The target is the N-terminal domain-containing protein of the DjlA co-chaperone type from Cyanobacteriota, and the sequence used here may cover just one domain of it.

Target sequence: MGLLDKMFGTQSQIQDAFNPAEAFAAITLAATASDGYLSEEEARAISSTLSRMRLFRSYSNDVMIRMFDKLLGILRREGIDVLFNAAKESLPHDLREAAFAVATDLVLADGVVSQEERDFLNDLYQALGISSDIATQIVQVMLIKNRG

Starting binder, a 93-residue minibinder: NAEKLESEAKKDALILRAMLVFLEVMYQFWLAMNSGKKKKVIEKIVKNLEDLLKDMRRAREKYKNLEKYRKQIEELIKEAEELLAKAKAAAAQ

In silico complex, binder last:
């Protein structure tokens, strides 16, 4: 007569491994959403930017949508912090710098750099594990670009 | 307590905003499909928006006395309703 363990222990495993494209998309969108208000124009800019990157050149729009639907499910279940950290751990370091560059471009697109945006970008590069020298160069380039 | 509730409101507003951003980007990819704009894809976007709006309205009520976050959530609701209207119109085609 076995008193079978009726204990249903919660076993949590990372069920969704991220490839580099998924990790990049998750970080970029989570970072831009964390900065503040996002408009339809900014969403269009994000979709256009991702579509032109070599990382996504083999992604049809349908594949992109399915990828974002997967990420949306994780965001809903786990929250933004878990999504961001899991994506960061899956992203090669050079792509972390690229993600910071894309996020910085989108955050600074309106041409006005508030103290809140400076604080956000400062927190972001540290969370991504990017050197302050590289982060500073990226911001400076984006500010120059946005003059035109 | 009040500090805990404000911390929750900040976190929830952020998650709601992030979910809307993901859906806005998905809609832009759907619009950009060259051929075979799949009706099931836009219908899934509609469903996700309807669910998101339910969550936003719950959060608006939960945080109604935190003016800063209630106003942020109200702005998100307006934007989500606008996207939902466009997505529903597209799904009807």
């Amino acid at each position: 007569m076995g008193l079978l363990d009726k204990m249903f222990g919660t076993q949590s495993q990372i069920q969704d491994a991220f490839n580099p494209a998924e990790a990049f998309a998750a970080i970029t969108l989570a970072a831009t959403a964390s900065d503040g208000y996002l408009s339809e124009e900014e969403a269009r800019a994000i979709s256009s930017t991702l579509s032109r990157m070599r990382l996504f050149r083999s992604y049809s729009n349908d594949v992109m949508i399915r990828m974002f639907d997967k990420l949306l499910g994780i965001l809903r279940r786990e929250g933004i912090d878990v999504l961001f950290n899991a994506a960061k751990e899956s992203l090669p370091h050079d792509l972390r710098e690229a993600a910071f560059a894309v996020a910085t471009d989108l955050v600074l697109a309106d041409g006005v750099v508030s103290q809140e945006e400076r604080d956000f970008l400062n927190d972001l590069y540290q969370a991504l594990g990017i050197s302050s020298d590289i982060a500073t160069q990226i911001v400076q380039v984006m500010l120059i670009k946005n003059r035109g | 307590n009040a500090e805990k509730l404000e911390s929750e409101a900040k976190k929830d507003a952020l998650i709601l905003r992030a979910m809307l951003v993901f859906l806005e980007v998905m809609y832009q990819f759907w619009l950009a499909m060259n051929s075979g704009k799949k009706k099931k894809v836009i219908e899934k976007i509609v469903k996700n928006l309807e669910d998101l709006l339910k969550d936003m309205r719950r959060a608006r009520e939960k945080y109604k006395n935190l003016e800063k976050y209630r106003k942020q959530i109200e702005e998100l609701i307006k934007e989500a309703e606008e996207l939902l209207a466009k997505a529903k119109a597209a799904a009807a085609q």

The site is mostly helical. Target residues L29, F68, L71, L72 and L75 form a hydrophobic surface, bordered by the polar S47, S51 and N61, the charged E40, D62, D69 and R76, and a loop carrying Y37. The binder lays its first helix across this surface, while its second and third helices reach the borders. All structures and outcomes described here are computational predictions, untested by experiment. Each candidate is compared with the baseline, the best design up to that point, and every mutation is in the binder.

The first candidate combines E24->D, V25->K and N48->S, and computed binding goes down sharply. In the baseline, binder V25 sits among target L29, A43, I46 and F68, binder N48 hydrogen bonds to target D69, and binder E24 only grazes the site. The candidate cannot be placed reliably on the target. Burying a charged lysine among hydrophobic groups is a plausible cause, though its effect cannot be separated from the other mutations.

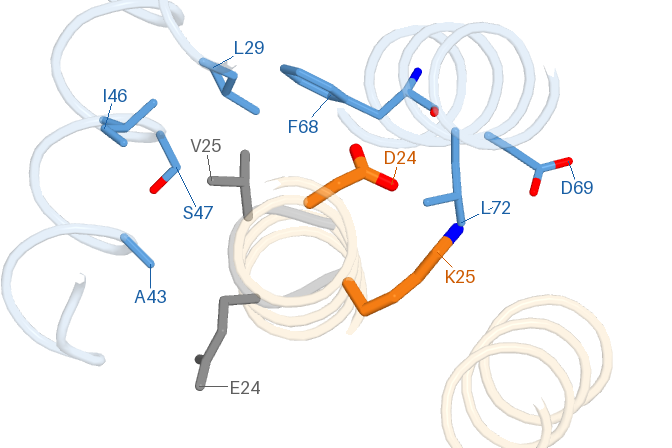
V25->K and E24->D overlaid on the baseline pose near target L29, A43, I46 and F68, with old side chains gray, new ones orange and target residues blue. Throughout, dashed lines are the polar contacts of just the one model drawn; a bond that most other predictions lack is treated as absent in the text.

E79->H, alone in the third helix, is predicted to weaken binding greatly. The glutamate rests against target Y37, whereas the histidine variant has no dependable bound arrangement. That peripheral contact does not readily explain so large an effect.

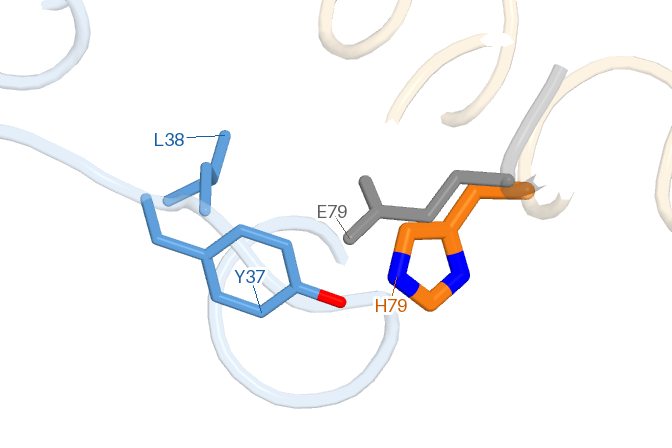
E79->H overlaid on the baseline pose beside target Y37 and L38.

With A18->M, F22->L and W30->M, the design is expected to be a much weaker binder. Binder F22 originally reaches target L29, F68, L71, L72 and L75, but leucine keeps only L72, and the binder sits differently. Its residue 18 loses target L75, while residue 30 moves from the fringe of target I65 to L75, R76 and I80. Removing the aromatic ring may leave the hydrophobic surface poorly covered, although either methionine could contribute.

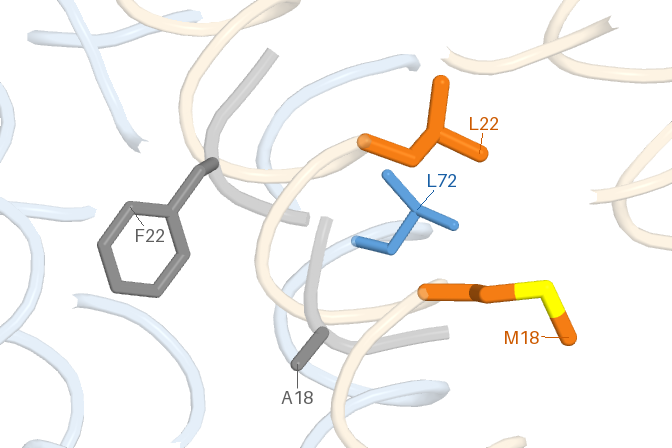
F22->L and A18->M near target L72, with the baseline binder overlaid on the new pose.

The single mutation K86->H is expected to hurt considerably. In the baseline, this third-helix lysine forms a salt bridge with target E40; after the change, the binder's placement is uncertain. Histidine is shorter and mostly uncharged at neutral pH, so it probably cannot maintain that pairing.

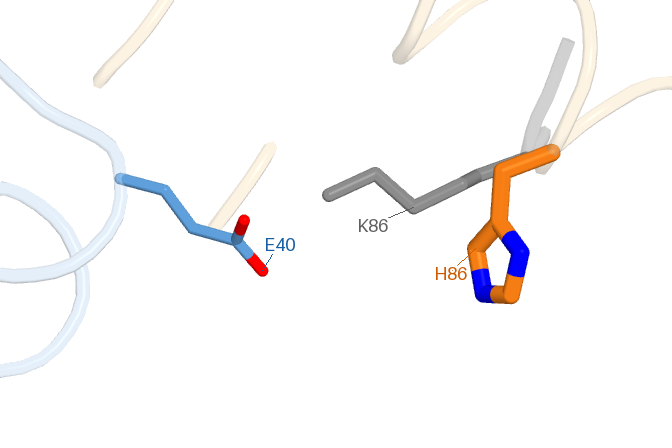
K86->H overlaid on the baseline pose beside target E40.

Computed binding goes down when A18->I, V25->W and M26->R are made together. The binder adopts another orientation, in which its residue 18 no longer holds target L75 and its residue 25 leaves the hydrophobic surface for target Y37. Binder M26 lies against target F68 and D69, whereas its arginine replacement forms a salt bridge with D69. Tryptophan may be too large for the valine's space, and the new charge pair apparently does not compensate.

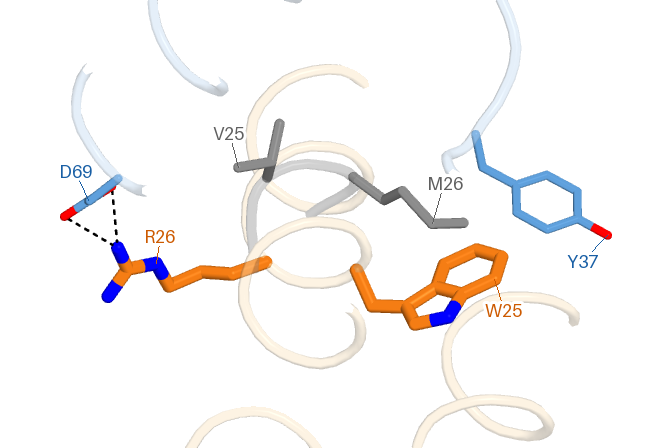
V25->W and M26->R with target Y37 and D69, the baseline binder overlaid on the new pose.

A candidate carrying L14->F, V25->I and V41->K is predicted to bind far more weakly. In the baseline, binder L14 meets target S34 and I80, binder V25 occupies the hydrophobic center, and binder V41 covers target I65. The candidate docks differently, and none of the replacements keeps a stable contact. Added bulk may disturb a close fit, but no single mutation can be blamed.

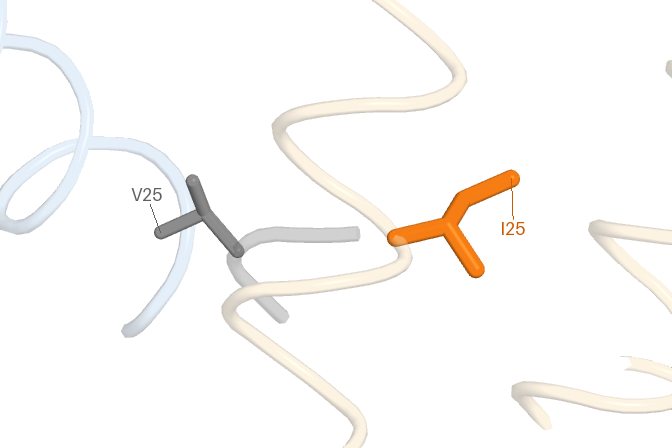
V25->I with the baseline binder overlaid on the new pose and no target residue near enough to draw.

N48->R, in the second helix, sends computed binding steeply down. The asparagine hydrogen bonds to target D69 and lies against L72, and with arginine no trustworthy complex emerges. Although arginine could in principle pair with target D69, it may be too long for this gap, or be repelled by target R76.

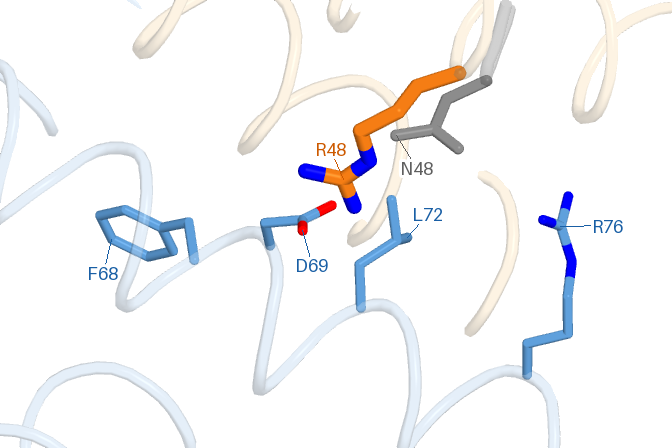
N48->R overlaid on the baseline pose among target F68, D69, L72 and R76.

Together, F29->Y, E75->R and E79->D are predicted to strengthen binding greatly. Tyrosine retains the phenylalanine's contacts with target S47, N61, M64, I65 and F68, and adds hydrogen bonds to S51 and the S47 backbone, plus a backbone hydrogen bond with N61. Binder R75 hydrogen bonds to target Y37, which the glutamate hardly reaches, while the shorter binder D79 largely withdraws from that ring. A hydroxyl seems well suited to the serines around position 29, though this candidate alone cannot apportion credit. All three mutations enter the baseline.

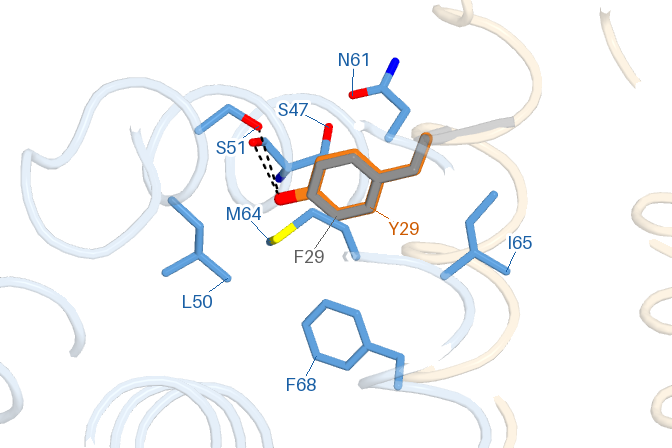
F29->Y among target S47, S51, N61, M64, I65 and F68.

Reversing one of them, R75->E, leaves computed binding about the same. The restored glutamate makes no lasting contact, so the arginine's hydrogen bond and packing with target Y37 appear dispensable. The preceding gain therefore probably comes from binder Y29, D79 or both. The baseline keeps R75.

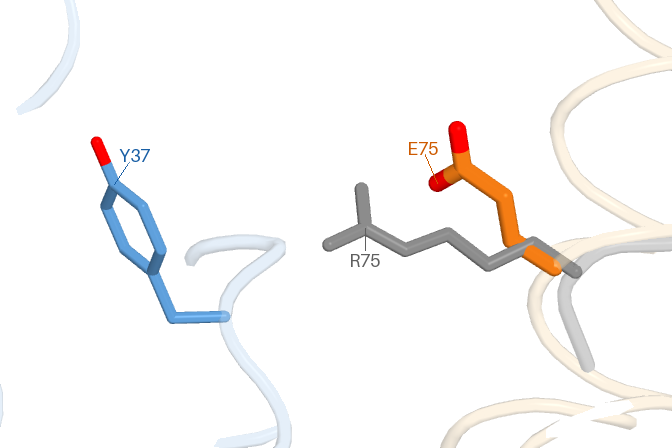
R75->E beside target Y37.

Y29->Q is expected to make a stronger binder. Glutamine preserves the hydrogen bonds to target S51 and the S47 backbone, bonds to the side chains of S47 and N61 as well, and still lies against M64, I65 and F68. Its flexible amide both donates and accepts hydrogen bonds, which probably suits this polar pocket better than a ring with a single hydroxyl. Nearby, binder K37 gains a salt bridge to target D62, though it also approaches the like-charged R66. Q29 is carried forward.

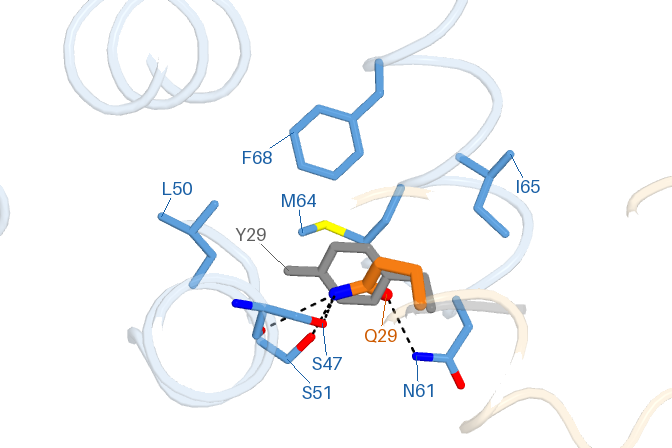
Y29->Q among target S47, S51, N61, M64, I65 and F68.

The combination M26->F, Q28->N and D55->Q is expected to hurt. The binder shifts, with its residue 26 exchanging target D69 for L71 and L72 while keeping F68, and its residue 28 leaving target A43 and R44 to hydrogen bond with S51. Neutralizing binder D55 removes the salt bridge to target R76, and binder R17 loses its hold on target A33, G36 and Y37. These losses may outweigh the new contacts.

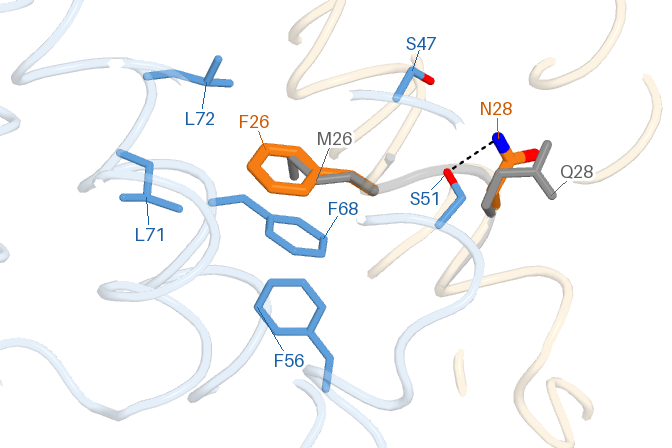
M26->F and Q28->N near target S51, F68, L71 and L72, with the baseline binder overlaid on the new pose.

Introducing E24->Y, V25->W and Q29->W is predicted to weaken binding severely. Baseline E24 is marginal to the interface, but V25 fits against target L29, I46, S47 and F68, and binder Q29 fills the polar pocket. No convincing pose is found for the candidate. The large rings probably crowd the helix face, and tryptophan cannot reproduce the hydrogen bonding of an amide.

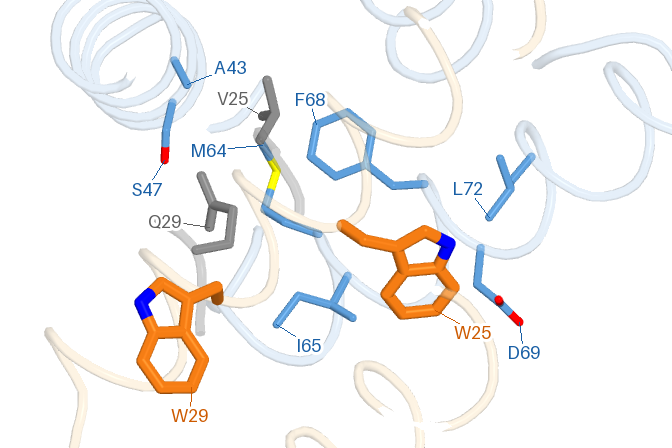
Q29->W and V25->W overlaid on the baseline pose near target A43, S47, M64, I65 and F68.

I15->Y makes little difference to computed binding. Isoleucine touches target G79, whereas tyrosine lies against target L75 and R76. This edge of the site seems to have room for a ring without rewarding it, and the baseline retains I15.

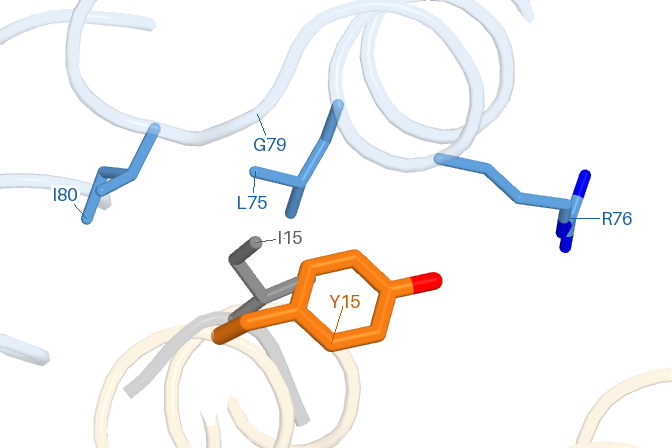
I15->Y near target L75, R76, G79 and I80.

With R17->Q, D51->E and L76->G, predicted binding is essentially unchanged. Glutamine keeps the arginine's hydrogen bond to the target A33 backbone and its contacts with G36 and Y37, suggesting that a positive charge is unnecessary here. Binder residue 51 only brushes target R76 in either form, and glycine trades the leucine's packing against target Y37 for a backbone hydrogen bond. None of these mutations is kept.

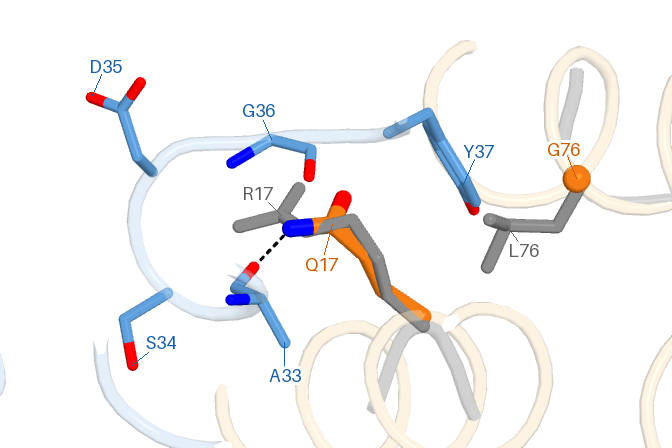
R17->Q and L76->G beside target A33, G36 and Y37.

The set I15->R, K44->I and D79->N is expected neither to help nor to hurt. Binder residue 15 still meets target G79, and binder residue 79 remains at the fringe of target Y37. Isoleucine stays against target D69 but gives up the lysine's salt bridge, a loss perhaps offset by a new one between binder D51 and target R76. The baseline stands.

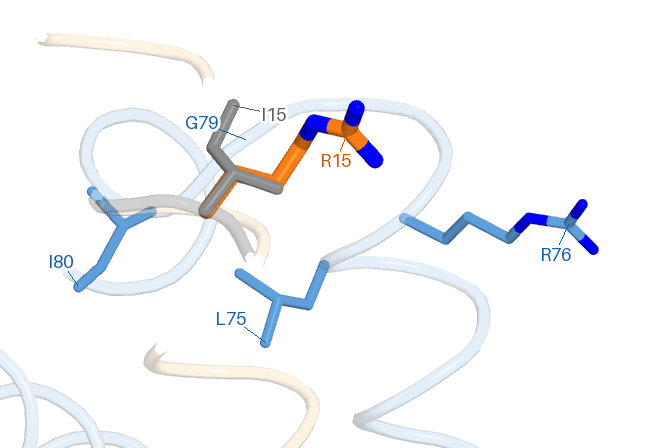
I15->R near target L75, R76, G79 and I80.

After V41->R, computed binding holds roughly level. Arginine keeps the valine's contact with target I65 and adds a salt bridge to D62, but also lies against the positive target R66. Attraction and repulsion may cancel, and the mutation is not adopted.

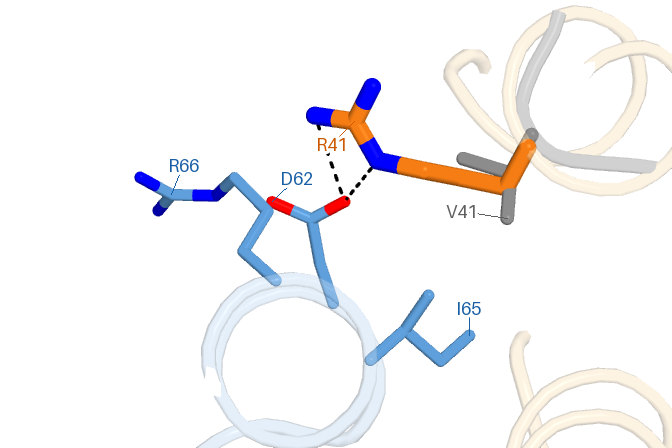
V41->R among target D62, I65 and R66.

The best design overall is the candidate that introduces Q29. It differs from the start by F29->Q, E75->R and E79->D, is expected to be a much stronger binder, and has a confidently modelled interface.

Its sequence: NAEKLESEAKKDALILRAMLVFLEVMYQQWLAMNSGKKKKVIEKIVKNLEDLLKDMRRAREKYKNLEKYRKQIERLIKDAEELLAKAKAAAAQ

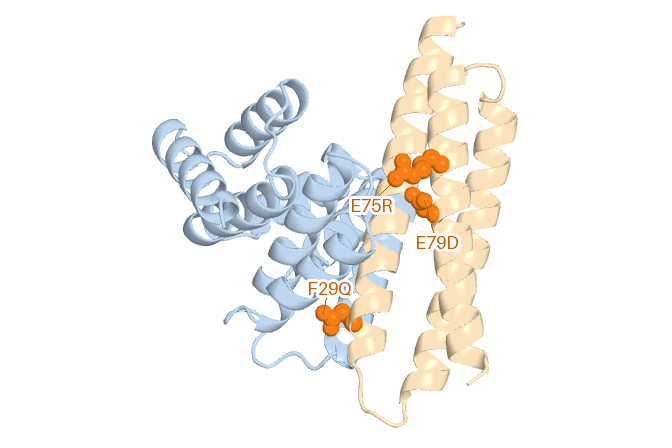
The whole final complex, with the target pale blue, the binder pale orange and the side chains that differ from the start as orange spheres.

The predictions favor a binder whose first helix presents a closely fitted hydrophobic face, with A18, M19, V21, F22, L23, V25 and M26 covering the surface around target L29, F68, L72 and L75. An aromatic ring at binder position 22 and a small valine at 25 are the safest choices: every candidate altering them loses computed binding, although each also carries other mutations. At binder position 29, the preference is for a side chain that hydrogen bonds with target S47, S51 and N61, with glutamine ahead of tyrosine.

Around this core, the predictions favor keeping binder N48 against target D69 and binder K86 against target E40, and possibly an acid at binder 55 facing target R76. Binder positions 15, 17, 44, 75 and 76 tolerate the replacements tried, and an added salt bridge from position 41 brings no clear gain. The changes to avoid are arginine at 48, histidine at 79 or 86 and, less certainly, charge or extra bulk in the middle of the first helix's binding face.